Mutating a minibinder against an Enterobacteriaceae DUF3168 domain-containing protein

Target sequence, possibly one domain of the full protein: MTPPMADRVRSMLVSAGLTTAFTCQSFFWDDSGNKSEAFMVFKPAGGGILRQDEGGTYMVQLDVISAINEDRKANTAAMSIIDYVQANPIADPCIGYIESYGMPQPMLTAEGRAVFSLRFRCVYGE

Starting binder, 63 residues: SRKEVEKLIKEGIKAFKKSPKAREEWFKKIKKEFKKYAKKYGKREARRVFYHIMRAVYRDASQ

Here is the predicted structure of the unmutated complex.
Amino acid sequence: MTPPMADRVRSMLVSAGLTTAFTCQSFFWDDSGNKSEAFMVFKPAGGGILRQDEGGTYMVQLDVISAINEDRKANTAAMSIIDYVQANPIADPCIGYIESYGMPQPMLTAEGRAVFSLRFRCVYGE
Amino acid sequence: SRKEVEKLIKEGIKAFKKSPKAREEWFKKIKKEFKKYAKKYGKREARRVFYHIMRAVYRDASQ
Repeated sequence: MTPPMADRVRSMLVSAGLTTAFTCQSFFWDDSGNKSEAFMVFKPAGGGILRQDEGGTYMVQLDVISAINEDRKANTAAMSIIDYVQANPIADPCIGYIESYGMPQPMLTAEGRAVFSLRFRCVYGE
Repeated sequence: SRKEVEKLIKEGIKAFKKSPKAREEWFKKIKKEFKKYAKKYGKREARRVFYHIMRAVYRDASQ
């Protein structure tokens, strides 16, 4: 069974050591309520899944979610991931090609966590 | 060059059909070729060219 592209991106970044201080989750953020816990949530981009019958690209969004009062650490992690992807677009054989696009625009949750939303364009692989 | 790109694509499609080891060897080669191309022509152009290569190989290799 072929894993979803979001899980392939998660596996790649975990293997690269870029997620170490963050609890990685797939598809939906499950907030533990622990104010010192930070999260990385990997999901299909946008409001829906775009499917390309021609074997086009697949979009993945990564939300880097800070612990309370730790927005700098989340920003640093987000920028490190962007730098890694841009330097290594051919980093994982299960993805084929990955490219970061757009600049993250940070936002705050109601609790005051910073959220940095990163977007990746991936080759739609088998 | 366009001939080099077409050669890399053909090699990749063949490698993916041959074995997991051949696929792994080709992937390592592509990583090196990307870095060499990026040094000569810049990262933006290298990403454009190698996106095309990877898309062509990954789309066709399972057929």

The site on this DUF3168 protein combined a loop from Pro89 to Pro93, a strand surface carrying Tyr97, Glu99, Arg121 and Val123, and an acidic loop around Glu54. The binder met it with helices 2 and 3. All structures and outcomes here were computed, and none was verified by measurement. Every mutation was made on the binder, and each candidate was compared with the reference, the best design up to then.

The first candidate combined phenylalanine 34 to valine, arginine 47 to isoleucine and tyrosine 51 to lysine. On helix 2, Phe34 had covered target Pro89 and Ile90. On helix 3, Arg47 had hydrogen-bonded to the target's Gln86 backbone, and Tyr51 had lain across its Thr57, Tyr97, Arg121 and Val123. Predicted binding was severely impaired. No reliable complex emerged, and with three contacts changed, none could be blamed alone.

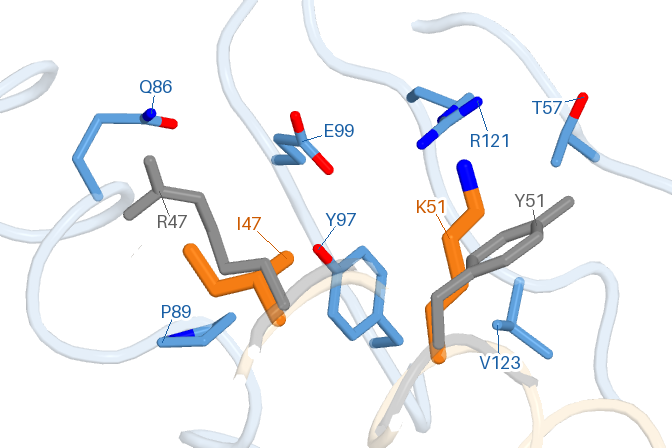
Tyrosine 51 to lysine and arginine 47 to isoleucine on the reference pose, with old side chains gray, new ones orange and target residues, including Gln86 and Tyr97, blue. In every panel, a dashed line is a polar contact in that particular model; the text follows the consensus of the predictions, so the two can differ.

Next came arginine 23 to asparagine, lysine 31 to arginine and arginine 47 to glutamine. On helix 2, Arg23 had no lasting contact and Lys31 leaned on target Ile90, while Arg47 reached target Gln86. This was a drop, predicted to bind far worse. Its placement was uncertain, but glutamine may have been too short for arginine's backbone hydrogen bond.

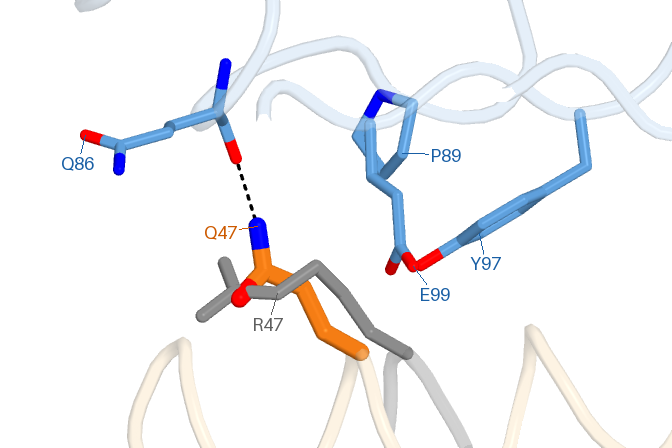
Arginine 47 to glutamine near target Gln86, Pro89 and Tyr97.

Arginine 23 to glutamate, at a position without a steady partner, was paired with phenylalanine 34 to lysine, over target Pro89 and Ile90. Modelled binding was much weaker than the reference's. No dependable pose resulted, though a charge against that nonpolar patch was a plausible cost.

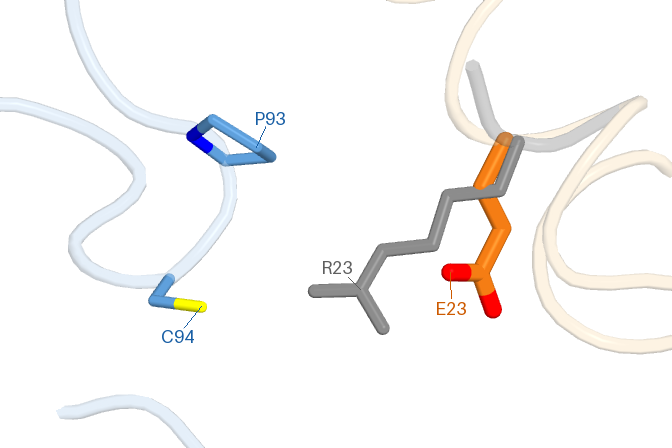
Arginine 23 to glutamate on the reference pose, near target Pro93 and Cys94.

Phenylalanine 34 to leucine alone replaced the same ring over target Pro89 and Ile90. Predicted affinity showed no real departure from the reference, which stayed. Leucine kept both contacts, and binder Arg55 gained a salt bridge to target Glu54. A sizeable aliphatic side chain apparently sufficed here.

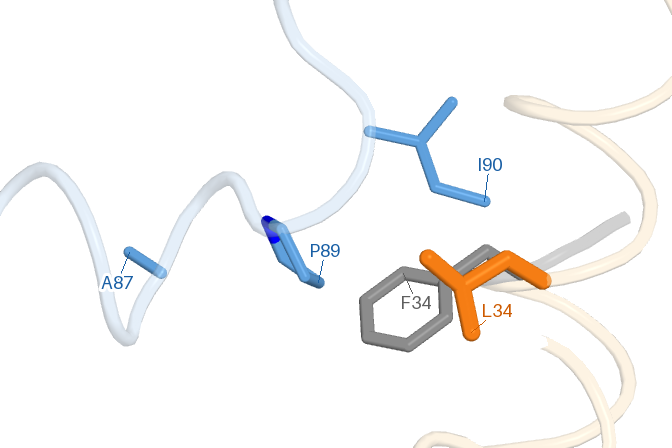
Phenylalanine 34 to leucine beside target Ala87, Pro89 and Ile90.

Arginine 23 to glutamate returned with arginine 47 to valine, changing the side chain bonded to target Gln86. Recognition was predicted to deteriorate sharply. The binder could not be placed with confidence. Valine has no hydrogen-bond donor in its side chain, which might explain this, but Glu23 could also have contributed.

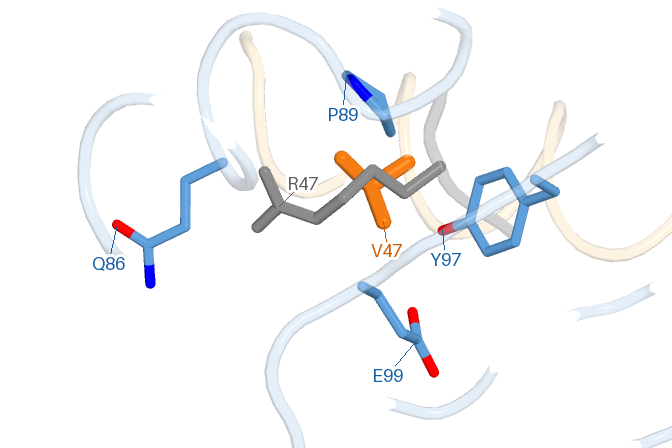
Arginine 47 to valine near target Gln86, Pro89 and Tyr97.

Another candidate carried arginine 23 to isoleucine, tyrosine 58 to threonine and arginine 59 to histidine. On helix 3, Tyr58 had hydrogen-bonded to the target's Pro93 backbone and contacted its Pro93, Gly96 and Val123, while Arg59 grazed its Glu54 and Gly55. Computed binding was greatly impaired. The pose was unresolved, with loss of the large tyrosine ring the likeliest suspect.

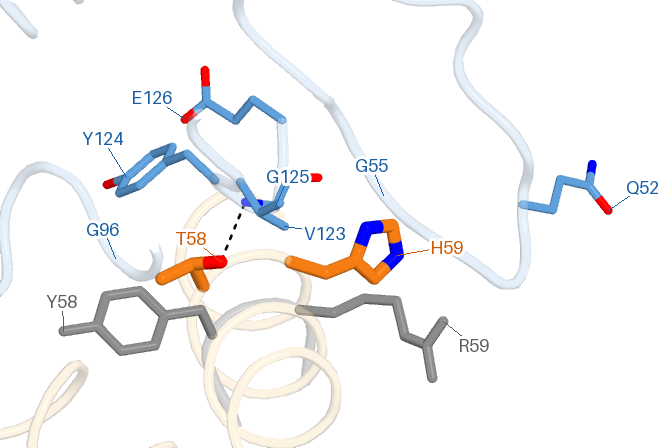
Tyrosine 58 to threonine and arginine 59 to histidine near target Gly55, Gly96 and Val123.

Lysine 31 to leucine changed a single neighbour of target Ile90. It was a drop, expected to bind worse. No trustworthy pose showed why. Lysine's slender, flexible chain may have fitted where a branched one could not, even beside a hydrophobic partner.

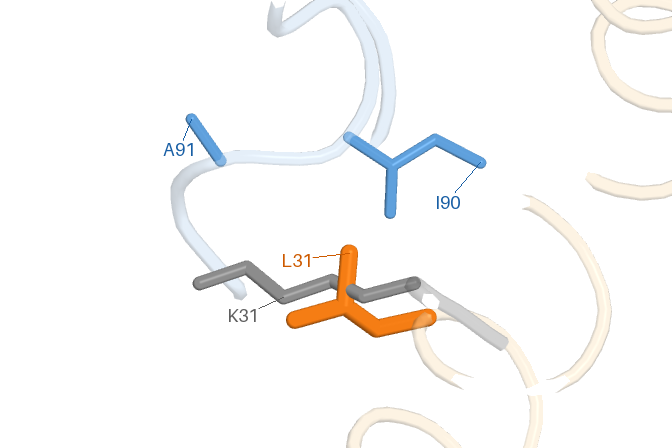
Lysine 31 to leucine beside target Ile90 and Ala91.

Arginine 23 to asparagine was then joined by tyrosine 51 to tryptophan, enlarging the ring that lay against target Tyr97 and Arg121. Predicted binding was weaker than the reference's. The arrangement remained uncertain. The indole may have fitted the strand surface poorly, although its effect was not isolated.

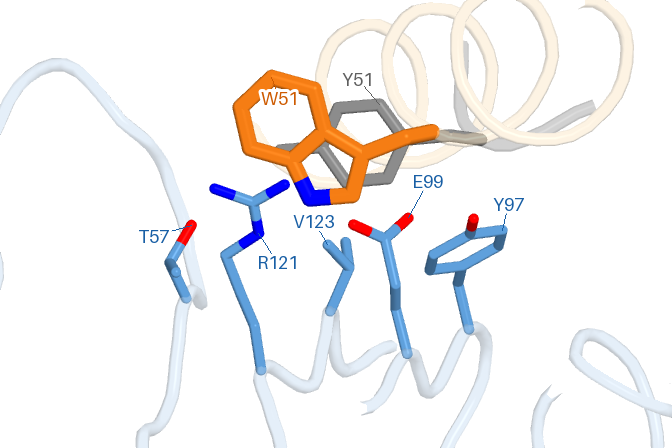
Tyrosine 51 to tryptophan near target Tyr97, Glu99 and Arg121.

Phenylalanine 27 to tryptophan came with methionine 54 to tyrosine. Phe27 on helix 2 had lined the target loop from Ile90 to Pro93, and Met54 on helix 3 had touched target Ile90, Gly96 and Tyr97. Computed affinity declined. There was no convincing pose, but two bigger side chains could have crowded the centre of the interface.

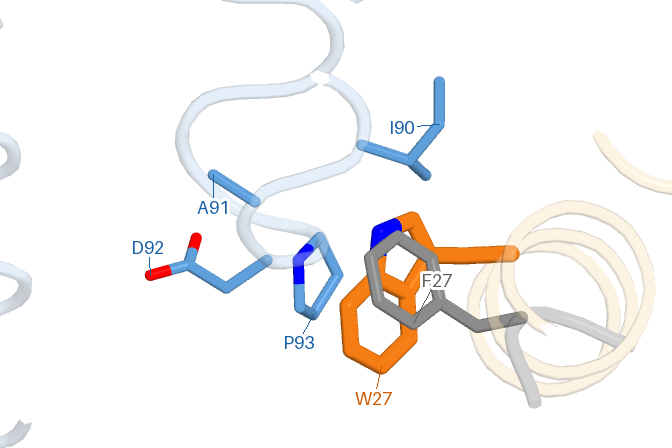
Phenylalanine 27 to tryptophan beside target Ile90 through Pro93.

Arginine 23 to valine accompanied arginine 55 to tyrosine. Arg55 on helix 3 had hydrogen-bonded to the backbone of target Gly55. Recognition was predicted to continue about unaltered, and the reference stayed. Val23 made no steady contact, while Tyr55 lay along target Glu54 to Gly56 and bonded to the Glu54 and Gly55 backbones. Those extra contacts apparently only matched what arginine had offered.

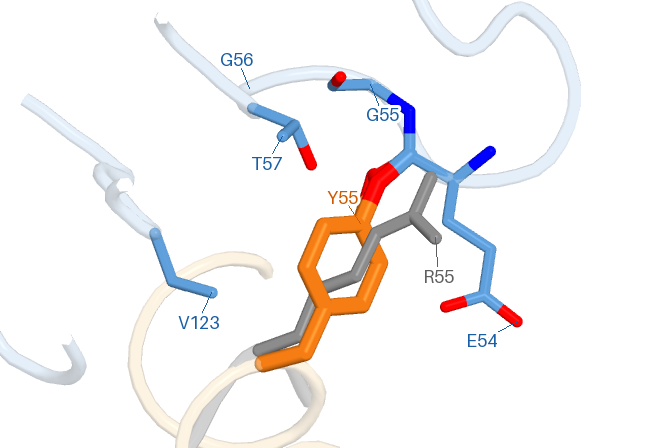
Arginine 55 to tyrosine beside target Glu54, Gly55 and Gly56.

Arginine 55 to glutamate reversed the charge of that same partner of target Gly55. Predicted binding was preserved, leaving the reference in place. Glu55 only brushed target Thr57 and Val123, but binder Arg23 gained packing and a salt bridge with target Glu126, and binder Arg47 settled against target Gln86. Either position 55 mattered little or those gains compensated.

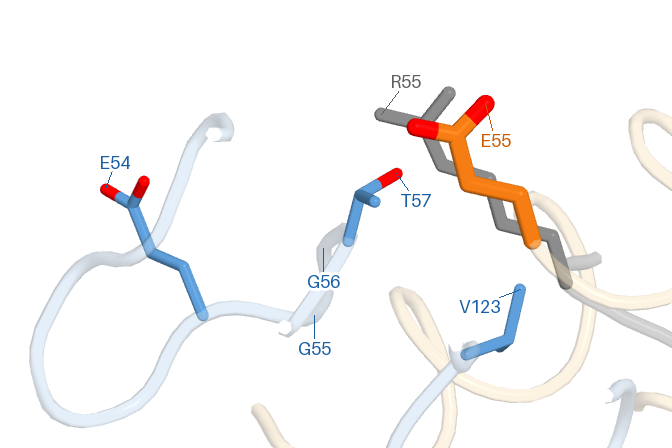
Arginine 55 to glutamate near target Glu54, Thr57 and Val123.

Lysine 31 to phenylalanine put a ring where lysine had met target Ile90. This was a drop, modelled as binding far worse. No reliable complex was obtained. Together with the leucine result, it suggested that hydrophobic bulk could not replace lysine's flexibility or its charged tip.

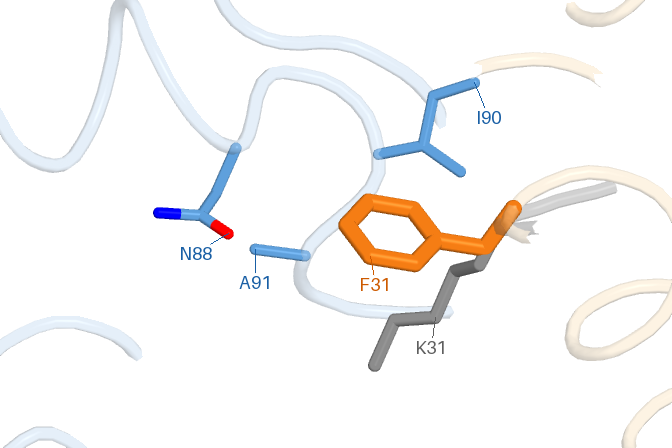
Lysine 31 to phenylalanine on the reference pose, near target Asn88, Ile90 and Ala91.

Isoleucine 30 to tyrosine, tyrosine 51 to alanine and methionine 54 to glutamine came together. Ile30 and Met54 had both touched target Ile90, and Tyr51 and Met54 had shared target Tyr97. Expected binding was much weaker than the reference's. The pose was undetermined, but added bulk, a removed ring and a new polar group could each have disturbed the nonpolar packing.

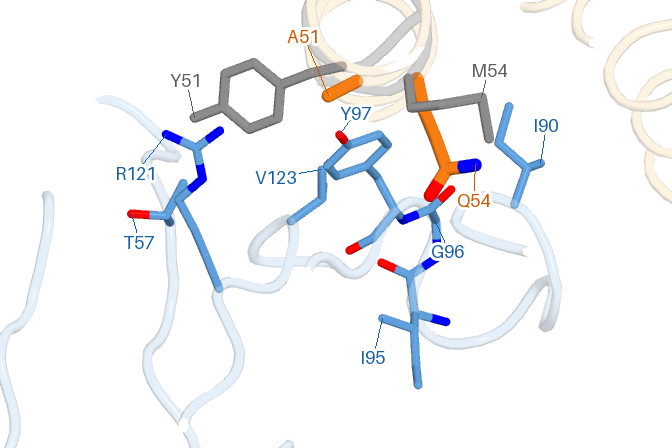
Methionine 54 to glutamine and tyrosine 51 to alanine on the reference pose, near target Ile90 and Tyr97.

Arginine 47 to isoleucine and tyrosine 51 to asparagine altered the contacts with target Gln86 and the strand surface. Predicted affinity declined steeply. With no credible pose, the cause remained an inference: isoleucine could not supply arginine's hydrogen bond, and asparagine may have been too short to reach the strands.

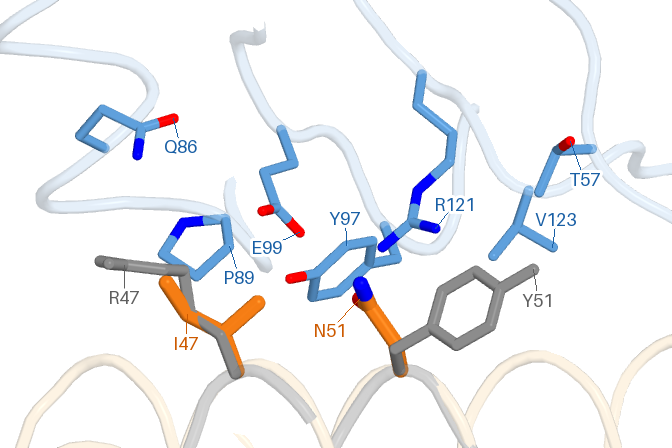
Tyrosine 51 to asparagine and arginine 47 to isoleucine on the reference pose, near target Gln86 and Tyr97.

The next candidate made lysine 31 to tryptophan, phenylalanine 50 to tryptophan and serine 62 to alanine. Lys31 and Phe50 had flanked target Ile90, and Ser62, at the end of helix 3, had touched target Glu126. Recognition was expected to deteriorate greatly. The binder found no clear placement, perhaps because two indoles left too little room for target Ile90.

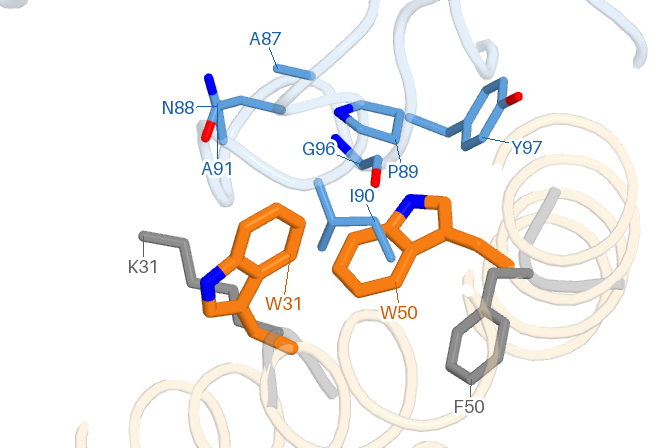
Lysine 31 to tryptophan and phenylalanine 50 to tryptophan on the reference pose, near target Pro89 and Ile90.

Phenylalanine 16 to glutamine was paired with tyrosine 51 to lysine. Phe16 on helix 1 had no regular target contact, whereas Tyr51 covered target Thr57, Tyr97, Arg121 and Val123. Predicted binding was improved, and this became the reference. Lys51 lay against target Tyr97 and formed a salt bridge with Glu99, despite the target's positive Arg121 nearby. Gln16 grazed target Gly125, and binder Tyr58 exchanged its contacts with target Pro93 for packing against Tyr124. The salt bridge was a plausible reason, though neither mutation was isolated. Lys51 had also been in the first candidate, which pointed suspicion there toward positions 34 and 47.

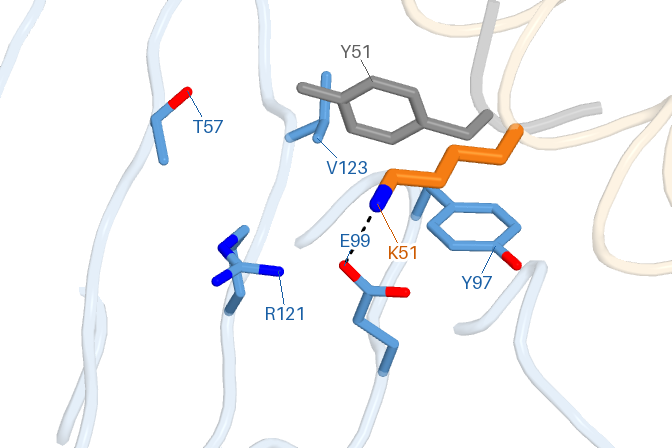
Tyrosine 51 to lysine beside target Tyr97, Glu99 and Arg121.

On that background came arginine 23 to aspartate, phenylalanine 27 to methionine and serine 62 to asparagine. Of these, only Phe27 had steady contacts, with target Ile90 through Pro93 and Gly96. This was a drop, predicted to bind far worse. Its pose was unreliable, but methionine may have lacked the broad, flat face that covered the loop.

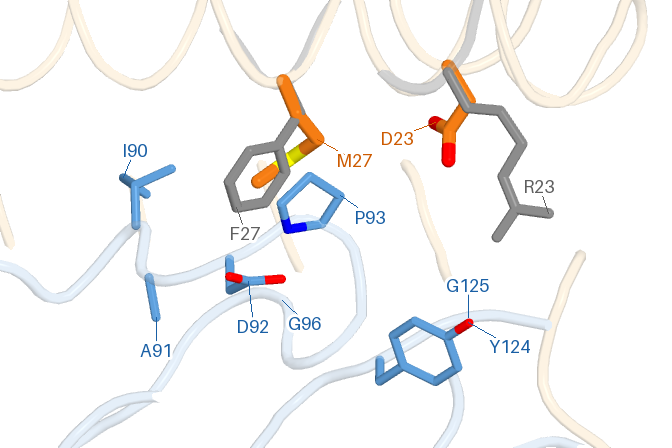
Phenylalanine 27 to methionine and arginine 23 to aspartate on the reference pose, near target Ile90, Asp92 and Pro93.

Tryptophan 26 to phenylalanine, lysine 28 to alanine and methionine 54 to leucine followed. The two helix 2 residues had no lasting target contact, while Met54 touched target Ile90, Gly96 and Tyr97. Modelled binding was stronger than the reference's, and all three mutations were carried forward. Leu54 retained only target Tyr97, and Phe26 and Ala28 stayed off the interface, so contacts did not explain the gain. Alanine and leucine favor helices and might have steadied the binder.

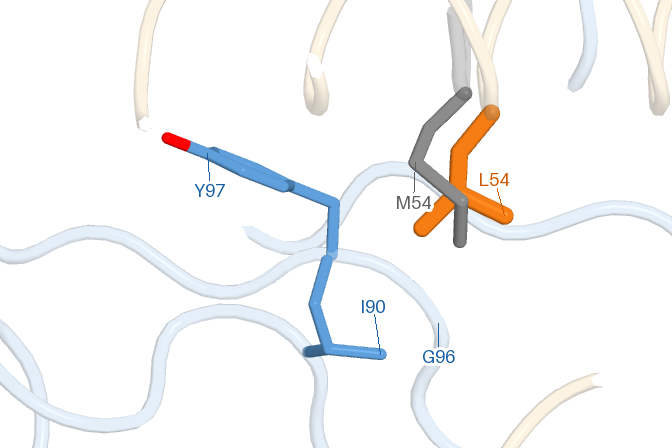
Methionine 54 to leucine near target Ile90, Gly96 and Tyr97.

Isoleucine 13 to valine trimmed a helix 1 residue with no steady target contact. Predicted affinity improved over the reference, and the mutation was kept. Val13 also stayed clear of the target. Binder Arg23 gained contact with target Pro93, while Phe27 lost target Ala91 and Tyr58 lost target Gly96. The helices may have repacked, but these contacts offered no clear explanation.

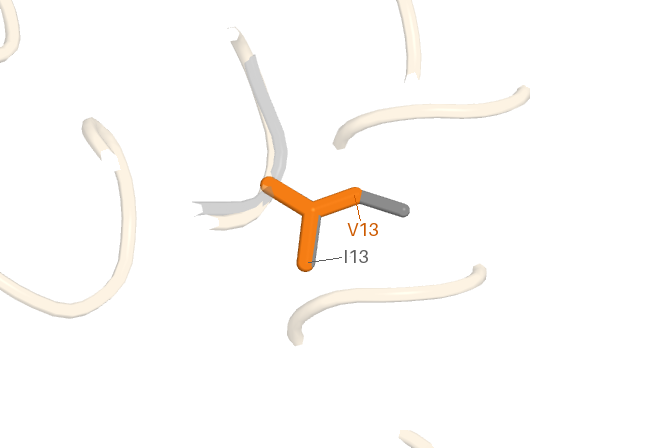
Isoleucine 13 to valine, with no target residue close enough to draw.

That candidate was the best overall, with a confidently modelled interface and far better predicted binding than the start. It carried Val13, Gln16, Phe26, Ala28, Lys51 and Leu54.

Final binder: SRKEVEKLIKEGVKAQKKSPKAREEFFAKIKKEFKKYAKKYGKREARRVFKHILRAVYRDASQ

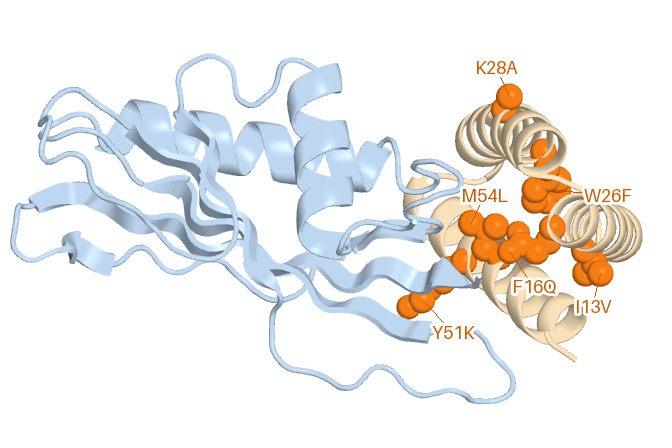
The final complex, with the target pale blue, the binder pale orange and side chains that differ from the start as orange spheres.

The predictions favored a close nonpolar collar around target Ile90, built from binder Phe27, Ile30, Phe34 and Phe50, with leucine acceptable at 34. They favored lysine at 31, whose chain touched target Ile90 and which, in the final model, also hydrogen-bonded to the target's Ala91 backbone. On helix 3, the preferred set was Arg47 reaching the backbone of target Gln86, Lys51 pairing with target Glu99, Leu54 against target Tyr97, and Tyr58 across target Val123 to Gly125. Gln16 added a hydrogen bond to the target's Gly125 backbone. Binder position 55 was permissive, accepting arginine, tyrosine or glutamate, and smaller side chains away from the interface were worth trying.

The predictions most directly disfavored hydrophobic replacements for binder Lys31. On the less certain evidence of combined mutations, they also argued against enlarging the side chains around target Ile90, putting a charge at binder position 34, shortening binder Arg47, or removing the binder's rings at 27 and 58.